# Nanobody replacements against a Micromonospora HEAT repeat domain-containing protein

Target, the HEAT repeat domain-containing protein from Micromonospora: MRRHDPQAKEDGFHLLLPHAADHIDELIAEFAHERHDHGLRCWLLELIGEARSPQALPVLTEQLHSGDESLRSGAAKGLEQLDIKQARQELWKARASGLID

Starting nanobody, numbered sequentially rather than by an antibody scheme: QVQLVESGGGSVQAGGSLRLSCAASGYTSGIADMGWFRQAPGKEREGVAALDTYSGTTYYADSVKGRFTVSLDNAKNTVYLQMNSLKPEDTALYYCAARLAGGELSISPSDFFYWGQGTQVTVSA

Here is the predicted structure of the unmutated complex.
């Protein structure tokens, strides 16, 4: 489950992708607690963004401040996909301060 | 939005104990870390203790090790700070804080993004 198995993770991603919004709370919790597997963190954040759920606004906004460029980019993409006023405001602030782009 | 509400502050004589509580509400799924911070008048805010909400791993400032204990009630999304053997230098405004996802467990204020309004702890000699 949390072991390094790229094929199992990719297979799990494909199974969850069409249902991301239905599992948003679980995806957010799993992302919050995964600290070591960078590939899994990136995939989880992508799924969270694909859910297009307002529930993701806090975690996506926080990840704009990540030291990891891949997570910052994924967060920015997720906020663009969410496309609500608050998400657009956070993207504008991050770009104005040089945090992303 | 994550909202954090502290309680349990008050006045106590040196050597006494207090237990602070911090209830998280609103968007609480995905809180990775919760922590306690304090700020005495004229000083910068400093980290006291932090807890990884998933693993239960804890980290303490050297000044409080052995006297303070942080713990979590997962069912209530509530973190506690048990403060024993209190000293006058523990007098401060105590803040609860959270971050939703991050790296290595930290007590640096800059690593936390959600904050409560604080609860006063006063320890008299």
């Amino acid at each position: 489950m949390r072991r390094h198995d790229p094929q199992a993770k990719e297979d799990g991603f494909h199974l969850l992708l069409p249902h991301a919004a239905d599992h948003i709370d679980e995806l957010i919790a799993e992302f919050a607690h995964e600290r070591h597997d960078h590939g899994l963190r990136c995939w989880l954040l992508e799924l969270i963004g694909e859910a297009r759920s307002p529930q993701a606004l806090p975690v996506l906004t926080e990840q704009l401040h990540s030291g990891d460029e891949s997570l910052r980019s994924g967060a920015a993409k997720g906020l663009e996909q969410l496309d609500i006023k608050q998400a657009r405001q956070e993207l504008w602030k991050a770009r104005a301060s040089g945090l992303i782009d | 939005q994550v909202q954090l509400v502290e309680s349990g502050g008050g006045s106590v004589q040196a050597g006494g104990s207090l237990r602070l509580s911090c209830a998280a509400s609103g968007y609480t799924s995905g809180i990775a870390d919760m922590g306690w911070f304090r700020q005495a008048p004229g000083k910068e805010r400093e980290g006291v203790a932090a807890l990884d909400t998933y693993s239960g791993t804890t980290y303490y400032a050297d000044s409080v090790k052995g006297r303070f204990t942080v713990s979590l009630d997962n069912a209530k999304n509530t973190v506690y700070l048990q403060m024993n053997s209190l000293k006058p230098e523990d007098t401060a405004l105590y803040y609860c804080a959270a971050r939703l996802a991050g790296g290595e467990l930290s007590i640096s204020p800059s690593d936390f993004f959600y904050w409560g309004q604080g609860t006063q702890v006063t320890v008299s000699a």

All structures and outcomes below are model predictions, unverified by experiment.

## The CDR loops around target Arg35 and Pro58

Mutant 1 changed the nanobody's tyrosine 27 to isoleucine, aspartate 33 to glutamate and phenylalanine 113 to arginine. Relative to the starting design, the first incumbent, the predicted outcome was a loss. Tyr27 had rested on target Ile28, Gln55 and Pro58, Asp33 had formed a salt bridge with target Arg35, and Phe113 had covered target Glu62 and His65. The mutant could not be placed reliably, leaving the cause unresolved.

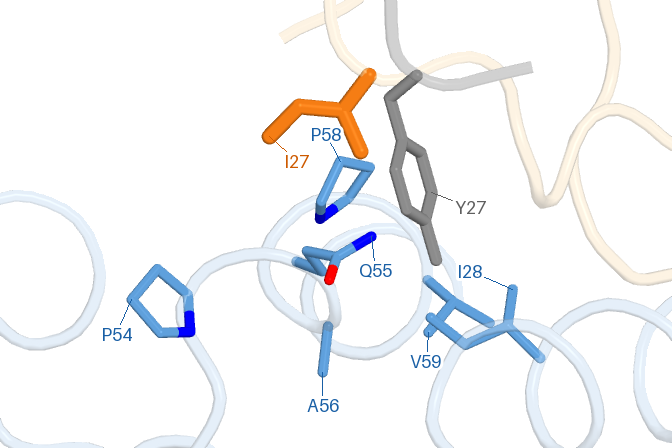
Tyrosine 27 to isoleucine near target Ile28, Gln55 and Pro58, with the old side chain gray, the new one orange and the target blue. Here and below, any dashes link polar atoms that lie close in one sampled model; the text goes by what most predictions agree on, which may be fewer bonds.

Mutant 2, with glycine 30 to tryptophan, aspartate 33 to glutamine and alanine 101 to histidine, lost heavily to the incumbent on predicted affinity. Its position was uncertain. Glutamine removed a charge paired with target Arg35, and the large rings may have crowded sites where Gly30 had grazed target Ile28 and Ala101 had met target Phe31.

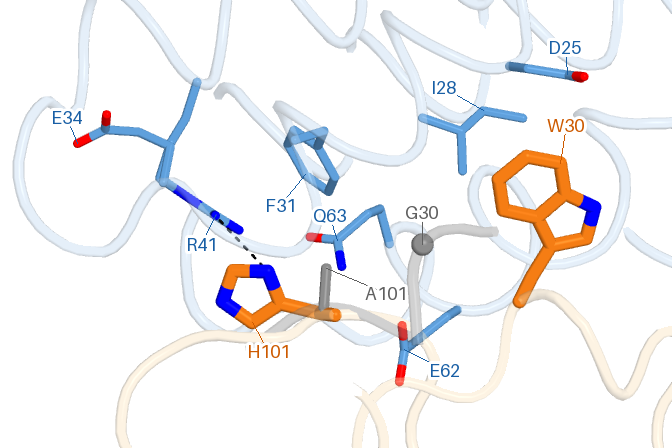
Alanine 101 to histidine and glycine 30 to tryptophan near target Ile28, Phe31 and Glu62.

Mutant 3 combined aspartate 33 to glycine, aspartate 52 to leucine and tyrosine 54 to glutamate. In the model, it bound far more weakly than the incumbent. No dependable binding mode emerged, plausibly because both aspartates that had paired with target Arg35 were gone, along with the ring that had leaned on target His33.

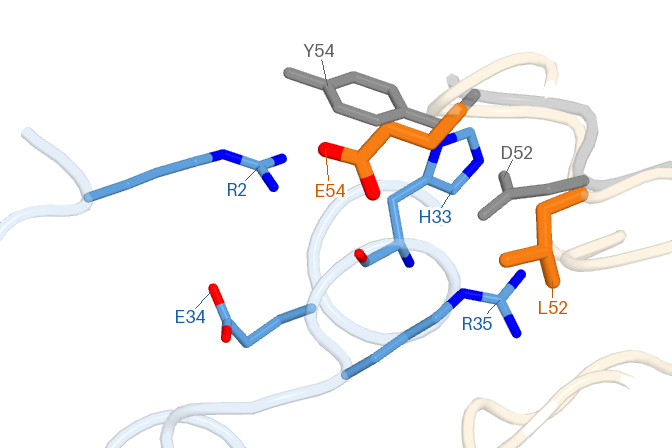
Tyrosine 54 to glutamate and aspartate 52 to leucine, overlaid on the earlier pose near target His33, Glu34 and Arg35.

Mutant 4, containing tyrosine 27 to leucine, isoleucine 31 to alanine and tyrosine 114 to phenylalanine, was predicted to bind much more loosely. It too lacked a reliable placement. Ile31 and Tyr114 had been peripheral, so suspicion fell on losing the Tyr27 ring and its hydrogen bond to the backbone of target Gln55.

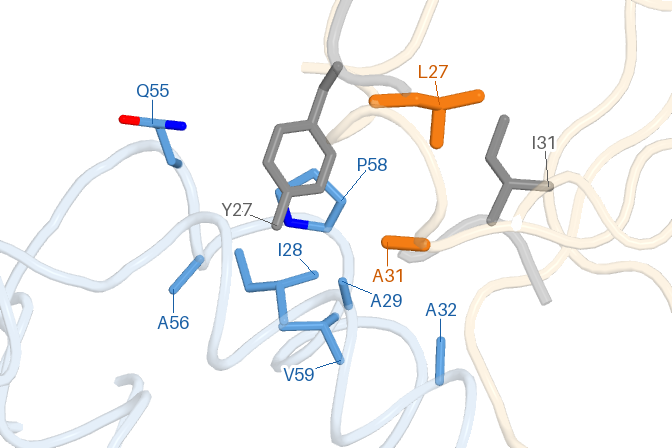
Tyrosine 27 to leucine and isoleucine 31 to alanine near target Ile28, Ala32, Gln55 and Pro58.

## CDR3 and its neighbors along the target's Glu62 helix

For mutant 5, isoleucine 31 to phenylalanine with phenylalanine 113 to tyrosine, binding was expected to be far stronger than the incumbent's. Tyr113 kept the contacts with target Glu62 and His65 and added Thr61; a hydroxyl-bearing ring may suit this polar surface. The nanobody's Phe31 made no lasting contact, but an indirect contribution could not be excluded. Elsewhere, the Gly102 backbone gained a hydrogen bond to target Arg35, while Tyr27 left target Ile28. Both replacements were carried forward.

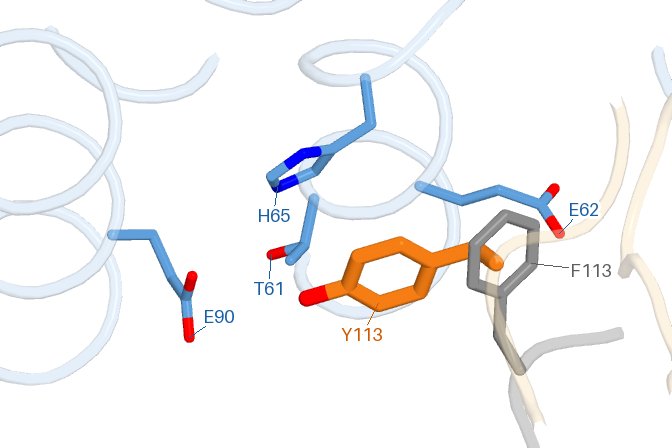
Phenylalanine 113 to tyrosine beside target Thr61, Glu62 and His65.

Mutant 6 made alanine 32 to glutamine and glycine 102 to tyrosine, and the computed call was much worse. Both original residues had hydrogen-bonded to target Arg35 through their backbones, and both bonds disappeared. Gln32 instead lay against that arginine and bonded to the backbone of target Ala32, while Tyr102 only skimmed the surface. Small residues probably let the backbone approach more closely.

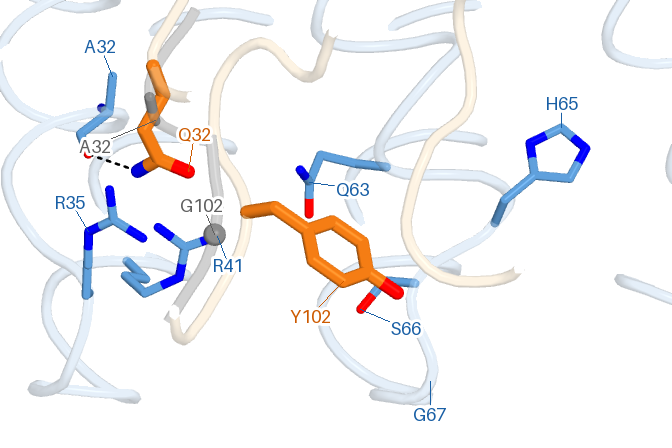
Glycine 102 to tyrosine and alanine 32 to glutamine near target Ala32, Arg35, Arg41 and Gln63.

For mutant 7, with arginine 99 to histidine, glycine 102 to alanine and tyrosine 113 to aspartate, the predicted outcome was a large loss. Its arrangement on the target was unresolved. Histidine should have eased the repulsion between Arg99 and target Arg35, but Asp113 exchanged a broad ring for a negative charge near target Glu62, and Ala102 may have restricted the loop.

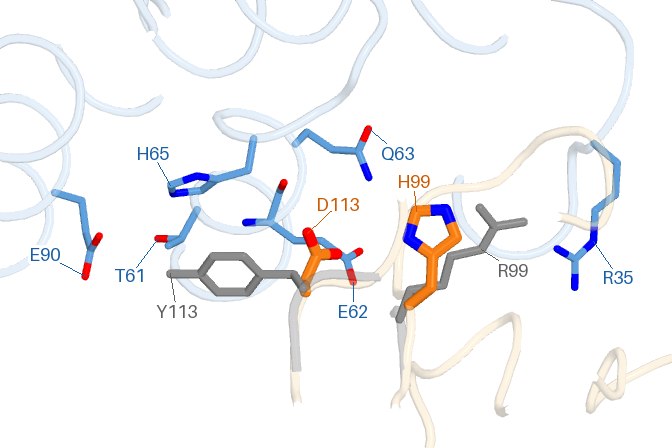
Tyrosine 113 to aspartate and arginine 99 to histidine, overlaid on the earlier pose near target Arg35, Glu62 and His65.

Mutant 8, alanine 32 to proline with aspartate 52 to serine, fell far behind the incumbent on predicted affinity. The model found no convincing placement. Both original residues had held target Arg35: proline may have distorted the hydrogen-bonding backbone, and serine could not sustain the salt bridge.

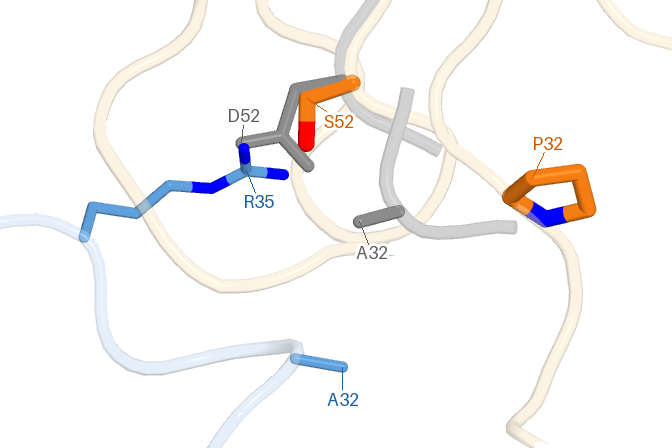
Alanine 32 to proline and aspartate 52 to serine, overlaid on the earlier pose near target Ala32 and Arg35.

Mutant 9 paired tyrosine 27 to phenylalanine with glycine 103 to tyrosine. Modelled against the incumbent, it bound far more weakly. Phe27 failed to keep the contact with target Pro58. Tyr103 reached target Arg35, Arg41 and Leu71 and hydrogen-bonded to Asp68, but the backbone bonds from position 103 to target Arg35 and from Ala101 to target Gln63 were lost. The added surface apparently did not compensate.

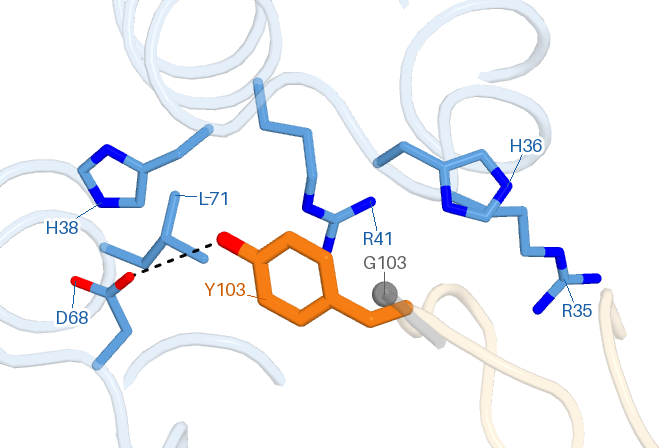
Glycine 103 to tyrosine among target Arg35, Arg41, Asp68 and Leu71.

Mutant 10, containing tyrosine 54 to arginine, arginine 99 to serine and leucine 100 to valine, was predicted to bind more tightly. Arg54 stayed against target His33 and added a salt bridge to Glu30. Ser99 removed a positive charge near target Arg35 and hydrogen-bonded to Glu62. Val100 kept the contacts with target Pro58 and Glu62 and also reached Val59, although neighboring Ala101 lost contact with target Phe31, Ala32 and the Gln63 hydrogen bond. Better charge matching was a plausible explanation, but no replacement was isolated. All three entered the incumbent.

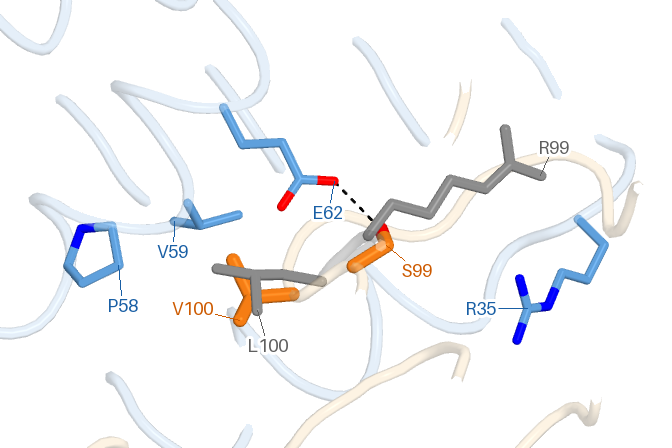
Leucine 100 to valine and arginine 99 to serine near target Arg35, Pro58, Val59 and Glu62.

For mutant 11, threonine 28 to isoleucine with alanine 101 to leucine, expected binding was far weaker than the incumbent's. The complex was poorly defined. Thr28 had only brushed target Gln55, whereas Ala101 had nestled against target Glu62 and Gln63, its backbone bonded to Arg41 and Glu62. Leucine, like histidine earlier, may have been too large there.

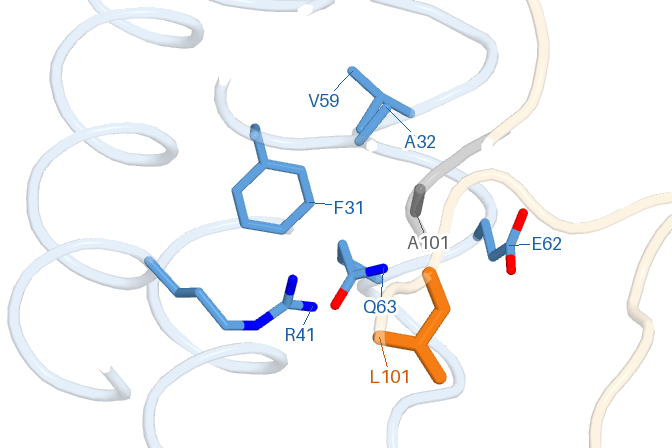
Alanine 101 to leucine among target Phe31, Arg41, Glu62 and Gln63.

Mutant 12 made threonine 53 to serine, glycine 102 to alanine and tyrosine 113 to phenylalanine; the computed call was much worse. Ser53 remained marginal, Phe113 met the same target residues as tyrosine, and Ala102 lost glycine's light contacts. Hydrogen bonds from Ser29 to target Asp25 and from Asp52 to target His33 also vanished. The local contacts did not readily explain so large a drop.

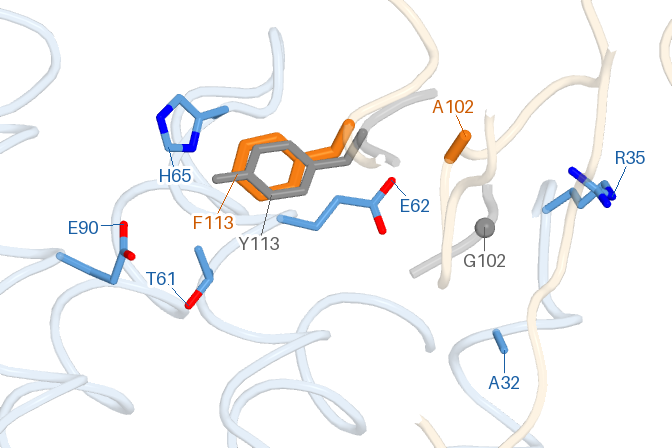
Tyrosine 113 to phenylalanine and glycine 102 to alanine near target Arg35, Thr61, Glu62 and His65.

## CDR1 at target Asp25 and the adjoining loops

For mutant 13, with serine 29 to tyrosine, aspartate 52 to glutamate and serine 99 to histidine, the predicted outcome was a wash. Tyr29 preserved serine's hydrogen bonds to target Asp25 and Gln55 and its contact with Ile28, while covering more surface. Glu52 kept the salt bridge to target Arg35 but not the bond to His33, and His99 touched target Glu62 without hydrogen-bonding. Gains and losses may have cancelled, and the incumbent stood.

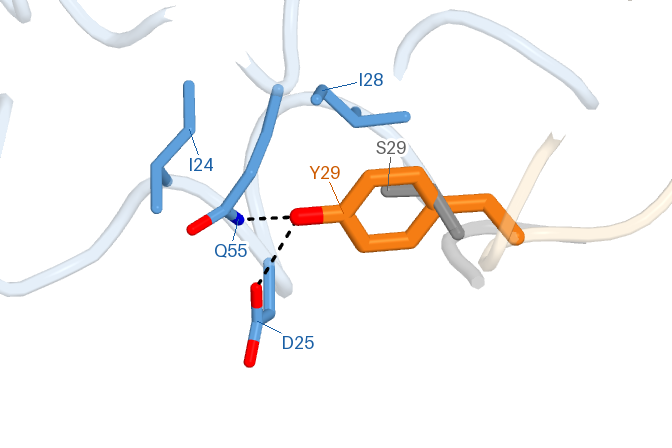
Serine 29 to tyrosine beside target Asp25, Ile28 and Gln55.

Mutant 14, with arginine 54 to alanine, serine 99 to glycine and glycine 102 to alanine, lost by a wide margin on predicted affinity. It had no trustworthy placement. It removed the side chains bonded to target Glu30 and Glu62, and again added a methyl group at position 102, where glycine's flexibility may have mattered.

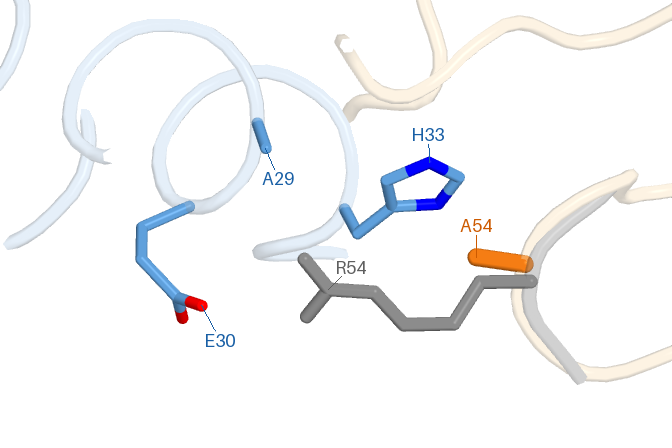
Arginine 54 to alanine, overlaid on the earlier pose near target Ala29, Glu30 and His33.

Mutant 15 paired serine 29 to tyrosine with glutamate 104 to proline. In the model, it and the incumbent bound about equally. Tyr29 again spread over target Asp25, Ile28 and Gln55, and Pro104 grazed target Arg35, where glutamate had made no persistent contact. The extra contact brought no evident benefit, and the pair was not adopted.

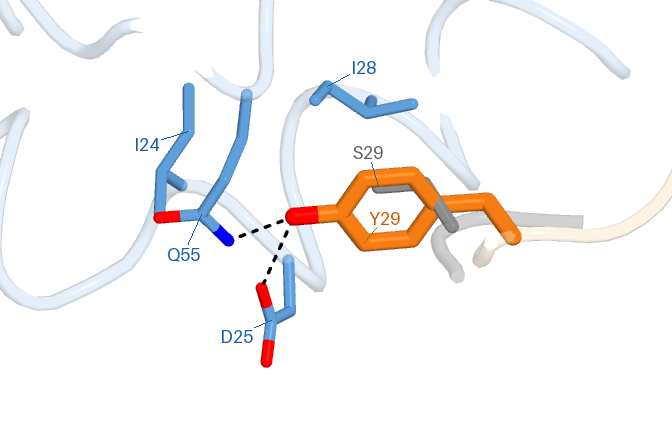
Serine 29 to tyrosine near target Ile24, Asp25, Ile28 and Gln55.

Mutant 16, containing tyrosine 27 to isoleucine, valine 100 to asparagine and glycine 103 to tyrosine, was predicted to bind much more loosely. Ile27 still reached target Pro58. Asn100 kept its backbone bond to target Glu62 but left Pro58 and Val59 for Ala32, suggesting that a polar amide suited that hydrophobic patch poorly. Tyr103 retained glycine's backbone bond to target Arg35 but lost the one to target Ala32.

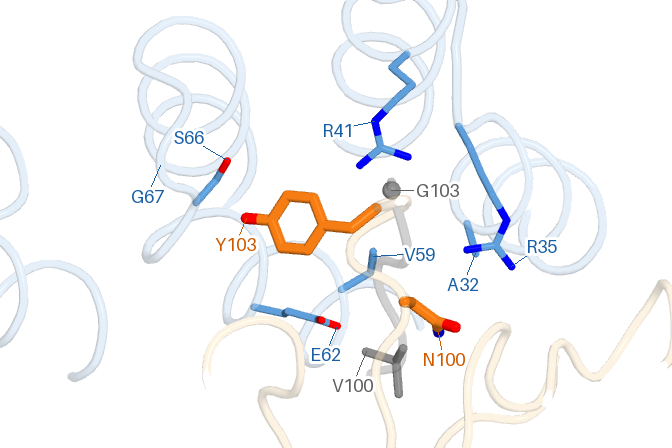
Valine 100 to asparagine and glycine 103 to tyrosine near target Ala32, Arg35, Val59 and Glu62.

For mutant 17, with serine 29 to glycine, valine 100 to leucine and tyrosine 113 to arginine, binding was expected to fall far below the incumbent's. Gly29 gave up the hydrogen bonds to target Asp25 and Gln55, and Leu100 lost target Val59. Arg113 hydrogen-bonded to target His65 but no longer covered Thr61, and the bond from Ser99 to target Glu62 disappeared. These losses probably added up.

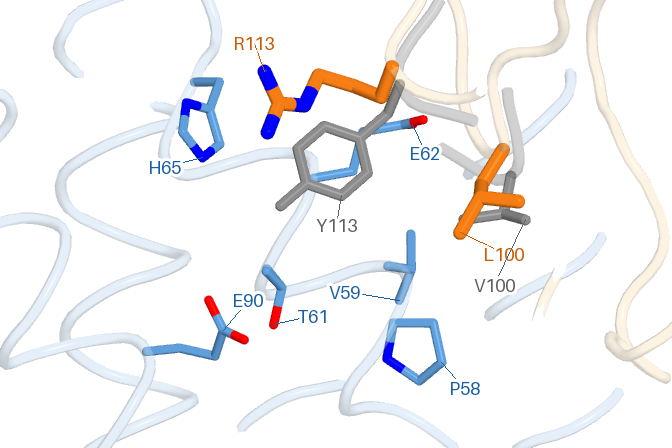
Valine 100 to leucine and tyrosine 113 to arginine along target Pro58, Val59, Glu62 and His65.

Mutant 18 made serine 29 to tyrosine, methionine 34 to leucine and glutamate 104 to proline, and the computed call was better. Tyr29 lay across target Asp25, Ile28 and Gln55, hydrogen-bonding to Asp25, while Pro104 stayed marginal. Only Leu34 distinguished this sequence from mutant 15, which had tied, so it appeared to supply the gain in this background. Neither Met34 nor Leu34 engaged the target, and the contacts offered no explanation; an effect on CDR1 shape was possible. All three replacements were kept.

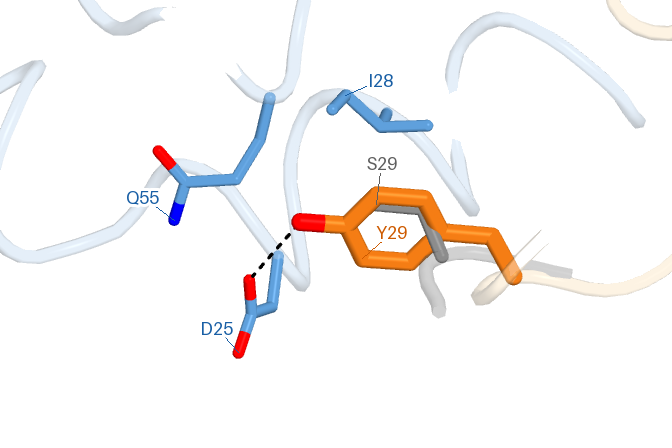
Serine 29 to tyrosine against target Asp25, Ile28 and Gln55.

## The interface as a whole

Mutant 18 was the best design overall, with a confidently modelled interface and far stronger predicted binding than the start. It carried the replacements from mutants 5, 10 and 18.

Final sequence: QVQLVESGGGSVQAGGSLRLSCAASGYTYGFADLGWFRQAPGKEREGVAALDTRSGTTYYADSVKGRFTVSLDNAKNTVYLQMNSLKPEDTALYYCAASVAGGPLSISPSDFYYWGQGTQVTVSA

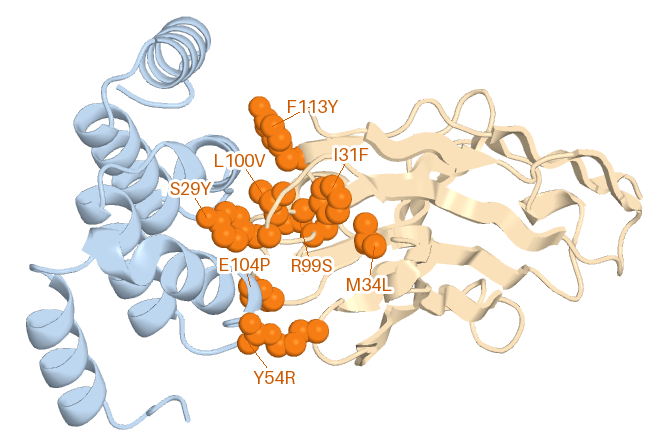
The final complex, with the target pale blue, the nanobody pale orange and side chains differing from the start as orange spheres.

The predictions favored surrounding target Arg35 with acidic side chains and accessible backbone. The nanobody's Asp33 and Asp52 supplied the salt bridges, with glutamate apparently tolerated at 52, and its Ala32 and Gly103 supplied backbone hydrogen bonds.

Along the target's Glu62 helix, the predictions favored a neutral hydrogen-bonding residue at nanobody position 99, a compact hydrophobic one at 100, alanine at 101 and tyrosine at 113. At the edges, they favored Tyr27 on target Pro58, serine or tyrosine at 29 to bond with target Asp25, and Arg54 against target His33, although its salt bridge to Glu30 was absent from the final model. Leucine at 34 appeared to help indirectly.

The predictions argued against removing the acids beside target Arg35, replacing Tyr27, enlarging nanobody positions 32 and 101 to 103, making position 100 polar, or placing a charge at 113. Because these replacements were all tested in combination, each preference remained an inference.